The target is an HTH LytTR-type domain-containing protein from Spirosomataceae.

Target sequence: MKTTPNFSKLHVPVKIGSRMKVFPNQILMLKADQNYTHVFLKNGSKILSSTTMGTIEKRLEGNDFFRVNRSTVINTRHIIKTGTKNLEIQTTKTDKPVLVKISRRRTKPFLAFTNLNN

Starting antibody Fv, numbered sequentially along each chain: VH: QVQLVQSGAEVKETGESLNISCKVSGNISTAQRISWVRQMPGNGLEWMGRIFINYGKANYRPSFQGHVTISADKSTSTAYLQWRSLKASDTAMYYCARLVYILNKGGTLTITIDIWGQGTMVTVSS VL: EIVMTQSPLTLPVTPGAPASISCRSSQSLYYYRGIYGLDWYLQKPGQSPQLLIYLGSNRFSGVPDRFSGSGSGTDFTLKISRVEAEDVGVYYCMQNYYSFDFGQGTRLEIK

Predicted complex (target, then binder):
């Protein structure tokens, strides 16, 4: 088969490891683990990468990703609710949202990034 | 409040270059997401790509990758759509449009297009 | 990519009568708690598109209450309870959950 159906027609894949590329719209969030990064995908998979979160975050510039605290970068396209200090991120495998905490220093930048300043 | 003001209509020949602009006026936002949308004659709307003005990085629908360049000037809050070499099939109305996060009554967040520019008609003759 | 299919493509309506426009997506647009990631736009003659409905059923600021959106899964409907002359134009659905894919449009006409 000379053609393969894929979701890459909409976006360019981003390198998240030495041999792994993922489309940004499939990434739910990144979580730092020392010098490693847990890449959470919307399909429920989790990838452990030896690439640092800061490096992956840089590669995702121009996409809807925002660092909410020292250890967490979220895909703002997957936020379903906002609270004063928590974000709810829905995964495709469950109706239970994942709560992500915005640090105090990141709250004002988040409102600017999303233009939710009222 | 906020308006997207586009450059005027263009009449060009195949092979010529073109740069059309979309200026954000009203100075409301520090993080502007501008999309470009094509509307070919007699046809519907087609999202081409978008840019974060403050970052200067663009994302493209794959069918437009390599055929147009989306860029921005942060100091003037202006986005650009550029062709290096126009084709007759580029004849269309081009809209810029702002992507914004919005809350519904229940506090649920989504992204949408809330403001559109007036459009720039581009006519390319052979 | 999500294919968005609208029907009818042309909808002639008597002034004051109701109108109903359908939009079908190639996959579920489920978002959260019965909310779906689907928007509706109106492009009046000679004008830019304007947002009417977001998240399936939420009217954008300034949109008259005669416009309502409903639907679930892959099937969505925009209703106009009483069509007015100013409602003439082309209506587009758009999914915004994964990407930005528009339907082909429904032209509403006064007969």
């Amino acid at each position: 088969m000379k053609t393969t159906p894929n979701f890459s027609k909409l976006h360019v894949p981003v390198k998240i490891g030495s041999r792994m590329k993922v489309f940004p719209n499939q990434i739910l969030m990144l979580k730092a683990d020392q010098n490693y990064t847990h890449v959470f995908l919307k399909n429920g998979s989790k990838i452990l990468s030896s690439t640092t979160m800061g490096t992956i975050e840089k590669r995702l510039e121009g996409n809807d990703f925002f660092r909410v605290n020292r250890s967490t970068v979220i895909n703002t396209r997957h936020i379903i609710k906002t609270g004063t200090k928590n974000l709810e991120i829905q995964t495709t495998k469950t109706d239970k949202p994942v709560l992500v905490k915005i640090s105090r220093r990141r709250t004002k930048p988040f409102l600017a990034f999303t233009n939710l300043n009222n | 409040q906020v308006q997207l003001v586009q450059s005027g209509a263009e009449v060009k020949e195949t092979g010529e270059s073109l740069n059309i602009s979309c200026k954000v006026s009203g100075n409301i936002s520090t993080a502007q997401r501008i999309s470009w949308v094509r509307q070919m004659p007699g046809n519907g709307l087609e999202w081409m790509g978008r840019i974060f003005i403050n970052y200067g990085k663009a994302n493209y629908r794959p069918s437009f990758q390599g055929h147009v360049t989306i860029s921005a000037d942060k100091s003037t809050s202006t986005a650009y759509l550029q062709w290096r070499s126009l084709k007759a099939s580029d004849t269309a109305m081009y809209y810029c449009a702002r992507l914004v996060y919005i809350l519904n009554k229940g506090g649920t967040l989504t992204i949408t297009i809330d403001i559109w520019g007036q459009g720039t008609m581009v006519t390319v003759s052979s | 990519e999500i294919v968005m299919t609208q029907s009818p493509l042309t909808l002639p309506v008597t002034p004051g009568a109701p109108a109903s426009i359908s939009c079908r997506s190639s996959q579920s647009l489920y978002y959260y708690r019965g909310i779906y990631g689907l928007d509706w736009y109106l492009q009046k003659p000679g004008q830019s598109p304007q947002l009417l409905i977001y998240l399936g059923s939420n009217r954008f600021s300034g949109v008259p209450d005669r416009f309502s959106g409903s639907g679930s899964g892959t099937d969505f409907t925009l209703k106009i309870s009483r069509v007015e002359a100013e409602d003439v134009g082309v209506y587009y659905c758009m999914q915004n959950y994964y990407s930005f894919d528009f339907g082909q449009g429904t032209r509403l006409e006064i007969k």

All structures and binding outcomes here are computed predictions, not assay measurements.

## Trial 1

Relative to the parent sequence, heavy-chain R to V at position 98 and L to R at position 109 greatly weaken the predicted association. No reliable pose emerges. Heavy-chain L109 originally rests against target I79 and L116, where a charge may be unwelcome, although either mutation could be responsible. Both are discarded.

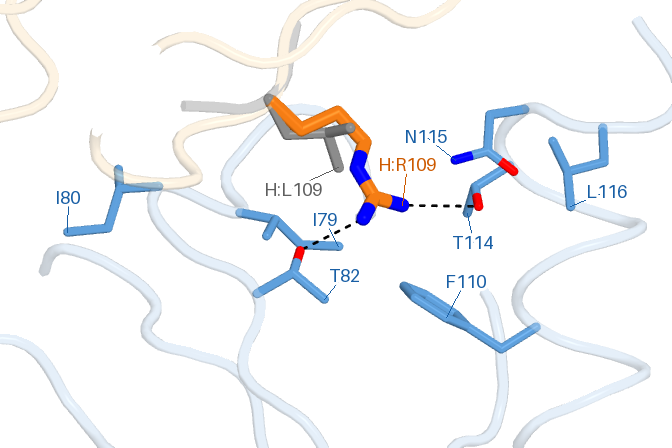
Heavy-chain L to R at position 109 near target I79 and L116, with the old side chain gray, the new orange and target residues blue. In every panel, a dashed line is a polar contact in that particular model; a bond that most other predictions lack is treated as absent in the text.

## Trial 2

This trial combines heavy-chain T to I at position 30, T to N at 108 and L to M at 109 with light-chain S to G at 99. Predicted affinity is roughly maintained. Heavy-chain I30 reaches target A112, and heavy-chain M109 preserves the backbone hydrogen bond to target I80. However, the pose shifts and light-chain Y31 loses its hydrogen bonds, perhaps offsetting the gains. The parent sequence stands.

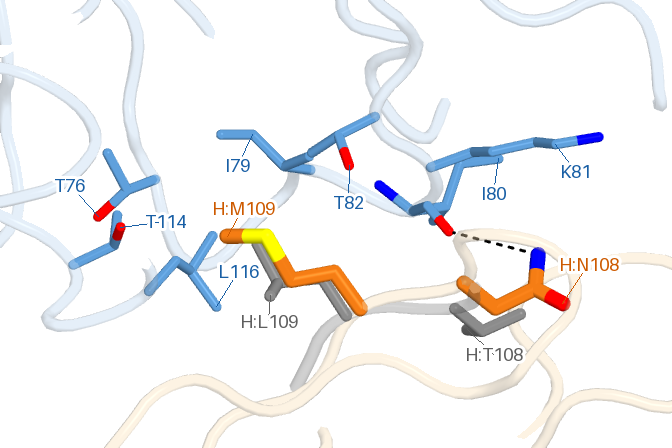
Heavy-chain L to M at position 109 and T to N at 108, near target I79, I80 and K81.

## Trial 3

Heavy-chain Y to T at position 101 with light-chain F to Y at 100 is expected to fall far behind the parent sequence, which is retained. The pose is uncertain. Heavy-chain Y101 hydrogen-bonds to target D64 and T76 while touching T114 and L116, a span probably beyond threonine.

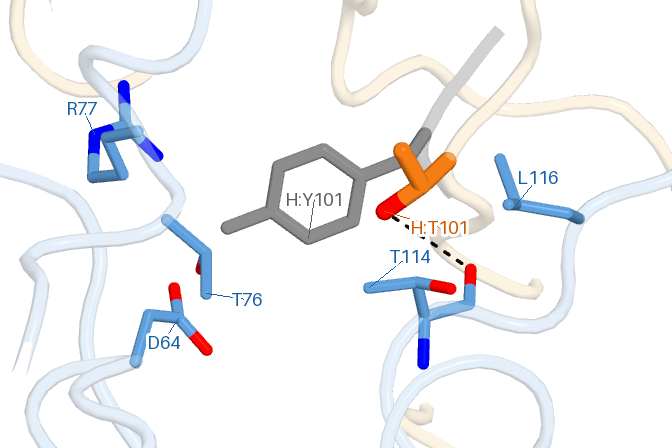
Heavy-chain Y to T at position 101, near target D64 and T76.

## Trial 4

Heavy-chain A to P at position 31, Y to N at 101 and L to T at 109, with light-chain Y to F at 97, sharply weaken the modelled association and are dropped. Without a dependable pose, one can only infer that small polar residues poorly replace the large ones covering target I79 and L116.

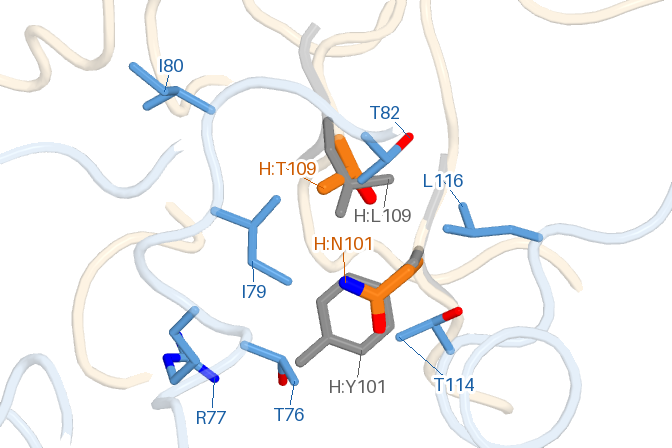
Heavy-chain Y to N at position 101 and L to T at 109, near target T76, I79 and L116.

## Trial 5

The mutations are heavy-chain R to Y at position 33 and light-chain Y to A at 32. Predicted affinity worsens, and neither is kept. Heavy-chain R33 supplies a salt bridge to target D64 and a hydrogen bond to the target F113 backbone, whereas neutral tyrosine only grazes them. Light-chain A32 still meets target I80, but the pose moves.

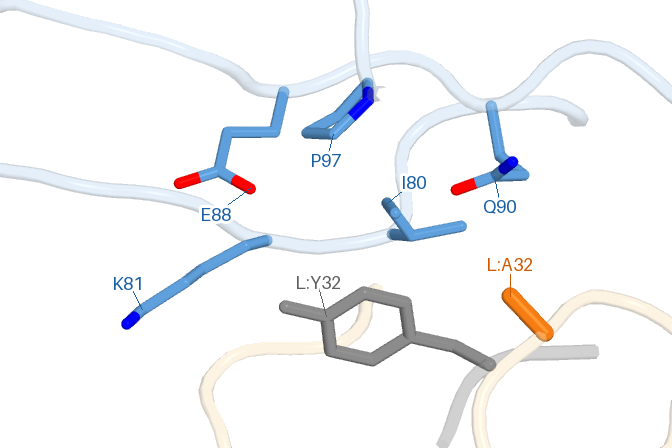
Light-chain Y to A at position 32, near target I80 and Q90.

## Trial 6

Heavy-chain K to N at position 57, I to W at 102 and T to W at 108, with light-chain F to Y at 100, are predicted to trail the parent sequence widely and are set aside. The tryptophans might crowd a loop that previously skims target I80, K81 and L116, but no trustworthy structure confirms this.

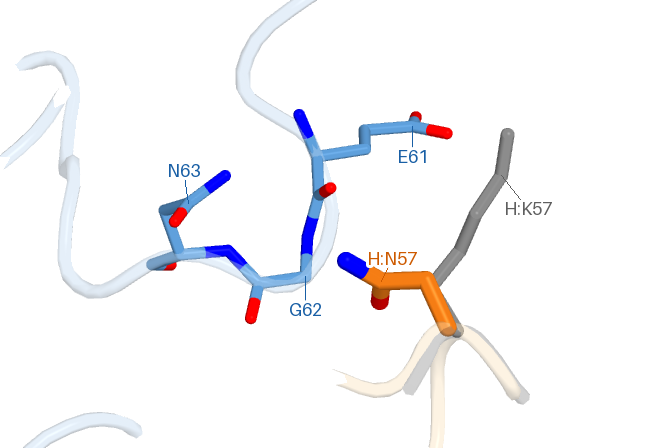
Heavy-chain K to N at position 57, overlaid on the parent pose near target E61, G62 and N63.

## Trial 7

Heavy-chain S to P at position 29 and A to Y at 31 strengthen the predicted association. Proline settles against target N115. Where alanine makes no lasting contact, tyrosine lies against target A112 and F113 and bonds through its backbone to N115. Covering this nonpolar patch plausibly helps, and both mutations enter the parent sequence.

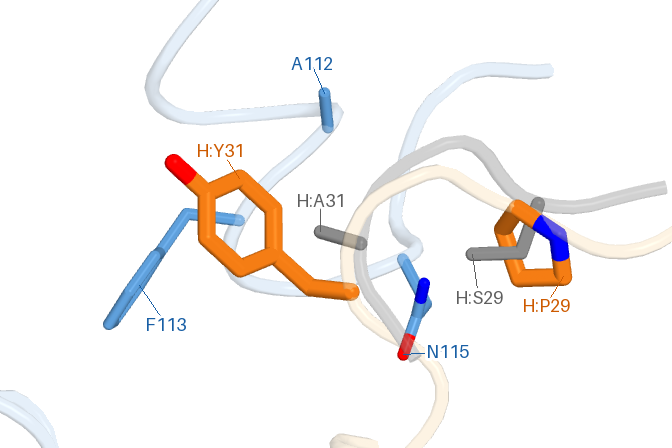
Heavy-chain S to P at position 29 and A to Y at 31, near target A112, F113 and N115.

## Trial 8

Heavy-chain L to M at position 109 accompanies light-chain Y to Q at 31, R to K at 33 and Y to D at 98. Computed affinity improves, and all are carried forward. Light-chain D98 forms a salt bridge with target K42, possibly outweighing the hydrogen bonds lost with light-chain Y31. The methionine stays against target I79, while the new lysine makes no stable contact.

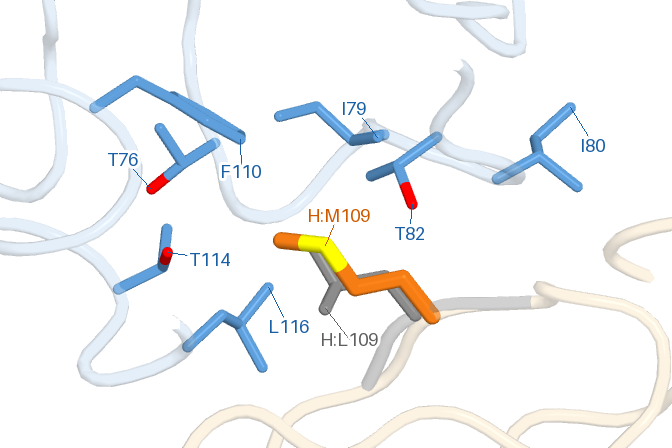
Heavy-chain L to M at position 109, near target I79, I80 and T114.

## Trial 9

Heavy-chain M to Y at position 109 with light-chain Q to D at 27 is expected to finish far behind the parent sequence. Yet the tyrosine touches more of the target, and the aspartate forms a salt bridge with target K93. The contacts do not explain the decline, and neither mutation is adopted.

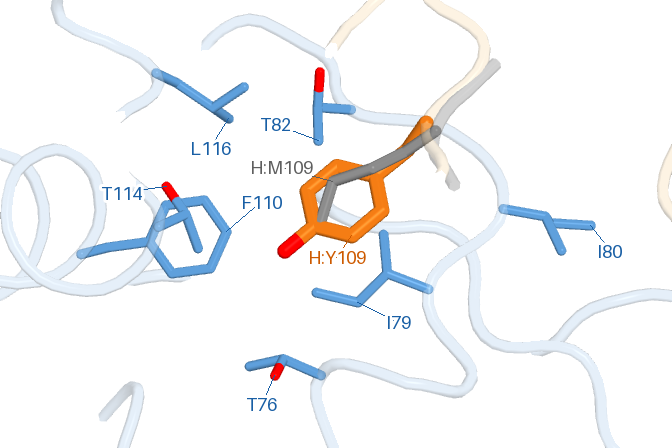
Heavy-chain M to Y at position 109, near target I79, T82 and L116.

## Trial 10

Heavy-chain K to H at position 57, A to F at 58 and Y to H at 101, with light-chain F to Y at 100, leave the predicted association about unchanged. Heavy-chain H57 and F58 reach target F7, while heavy-chain H101 keeps the hydrogen bond to target T76 but not D64. The pose shifts, exchanging backbone hydrogen bonds in what may be an even trade. The parent sequence remains.

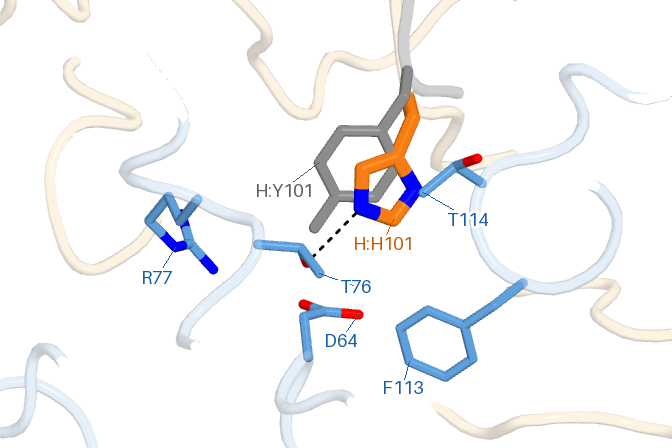
Heavy-chain Y to H at position 101, near target D64, T76 and F113.

## Trial 11

This trial pairs heavy-chain K to H at position 57 with T to F at 108. Predicted affinity improves, and both are kept. Histidine adds target F7 and E61 to the existing G62 contact, and phenylalanine lies against target K81, which threonine only brushes. Both rings probably bury more surface, though their contributions cannot be separated.

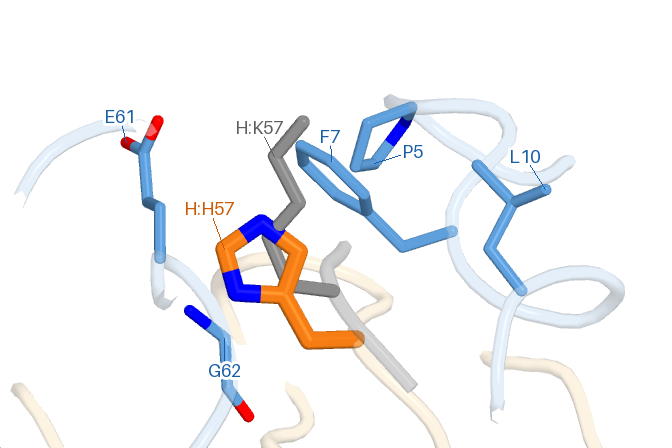
Heavy-chain K to H at position 57, near target F7, E61 and G62.

## Trial 12

Heavy-chain I to L at position 102 with light-chain F to Y at 100 is predicted to come out behind the parent sequence, which stays. The added hydroxyl hydrogen-bonds to target R77, but light-chain Y32 loses target I80 and P97, and heavy-chain Q65 loses target H11. These losses may outweigh the new bond.

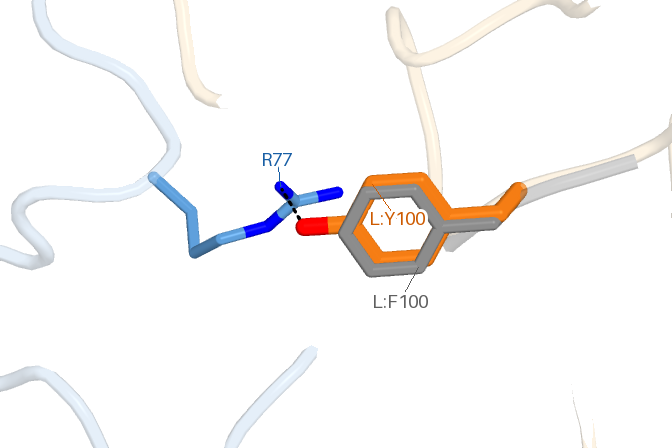
Light-chain F to Y at position 100, beside target R77.

## Trial 13

Heavy-chain P to I at position 29, Y to T at 101 and I to F at 111, with light-chain D to Y at 98, greatly weaken the computed association and are rejected. Heavy-chain position 101 loses its hydrogen bonds to target D64 and T76, and the salt bridge to target K42 disappears. New contacts from light-chain Y98 to target N25, N75 and R77 apparently cannot compensate.

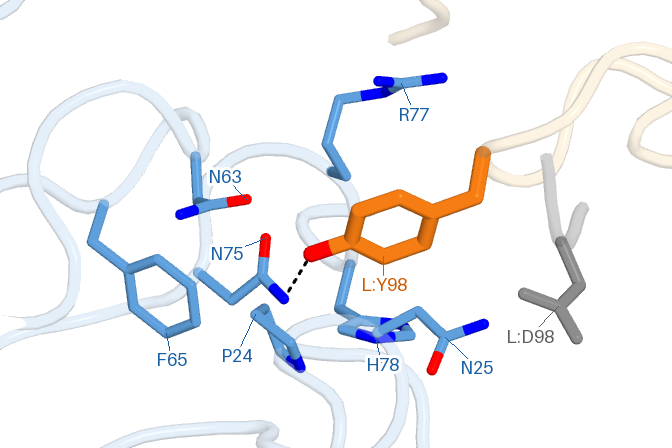
Light-chain D to Y at position 98 near target N25, N75 and R77, with the old binder overlaid on the new pose.

## Trial 14

The mutations are heavy-chain Y to N at position 101 and L to P at 103. Predicted affinity worsens severely, and neither is retained. No pose is credible. The original residues both meet target L116, so shortening them probably uncovers it, and proline may also distort the loop.

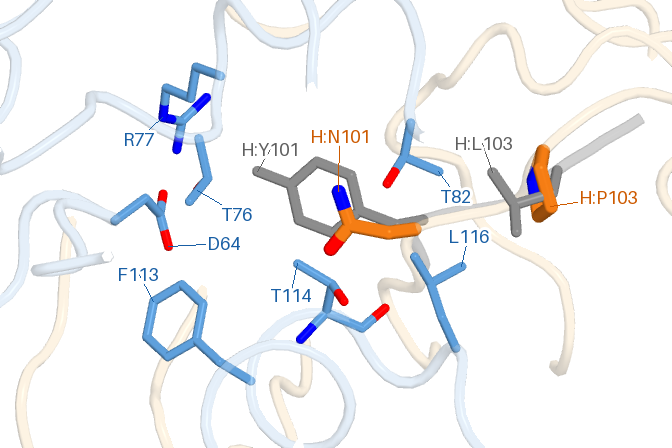
Heavy-chain Y to N at position 101 and L to P at 103, near target D64, T76, T82 and L116.

## The resulting design

The best design comes from trial 11, includes the mutations of trials 7 and 8, and is predicted to bind far better than the start.

Final sequence: VH: QVQLVQSGAEVKETGESLNISCKVSGNIPTYQRISWVRQMPGNGLEWMGRIFINYGHANYRPSFQGHVTISADKSTSTAYLQWRSLKASDTAMYYCARLVYILNKGGFMTITIDIWGQGTMVTVSS VL: EIVMTQSPLTLPVTPGAPASISCRSSQSLYQYKGIYGLDWYLQKPGQSPQLLIYLGSNRFSGVPDRFSGSGSGTDFTLKISRVEAEDVGVYYCMQNYDSFDFGQGTRLEIK

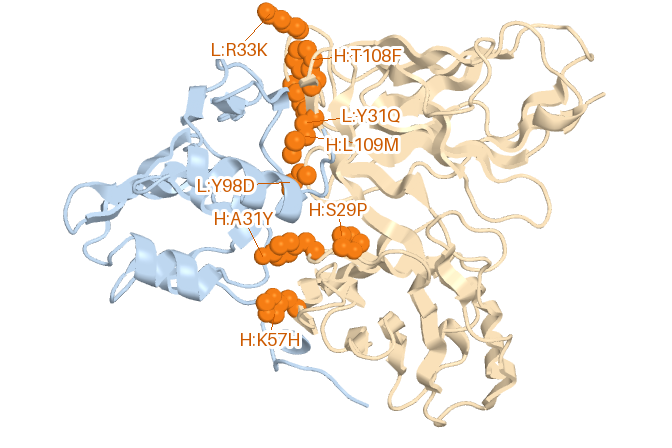
The final complex, with the target pale blue, the binder pale orange and side chains differing from the start as orange spheres.

The predictions favor complementary charges: heavy-chain R33 and R50 against target D64, and light-chain D98 against target K42. They also favor a hydrogen-bonding ring at heavy-chain position 101, facing target T76, and aliphatic or methionine side chains at heavy-chain 103 and 109, around target I79, T82 and L116. Backbone hydrogen bonds join heavy-chain 107 and 109 to target T82 and I80, and light-chain 96 and 99 to target R77. Rings at heavy-chain 31, 57 and 108 extend the interface to target F113, F7 and K81, respectively.

The predictions disfavor small polar residues at heavy-chain 101, arginine or tyrosine at heavy-chain 109, and loss of heavy-chain R33, while tyrosine at light-chain 100 never accompanies an improvement. Because every trial combines mutations, each preference remains an inference.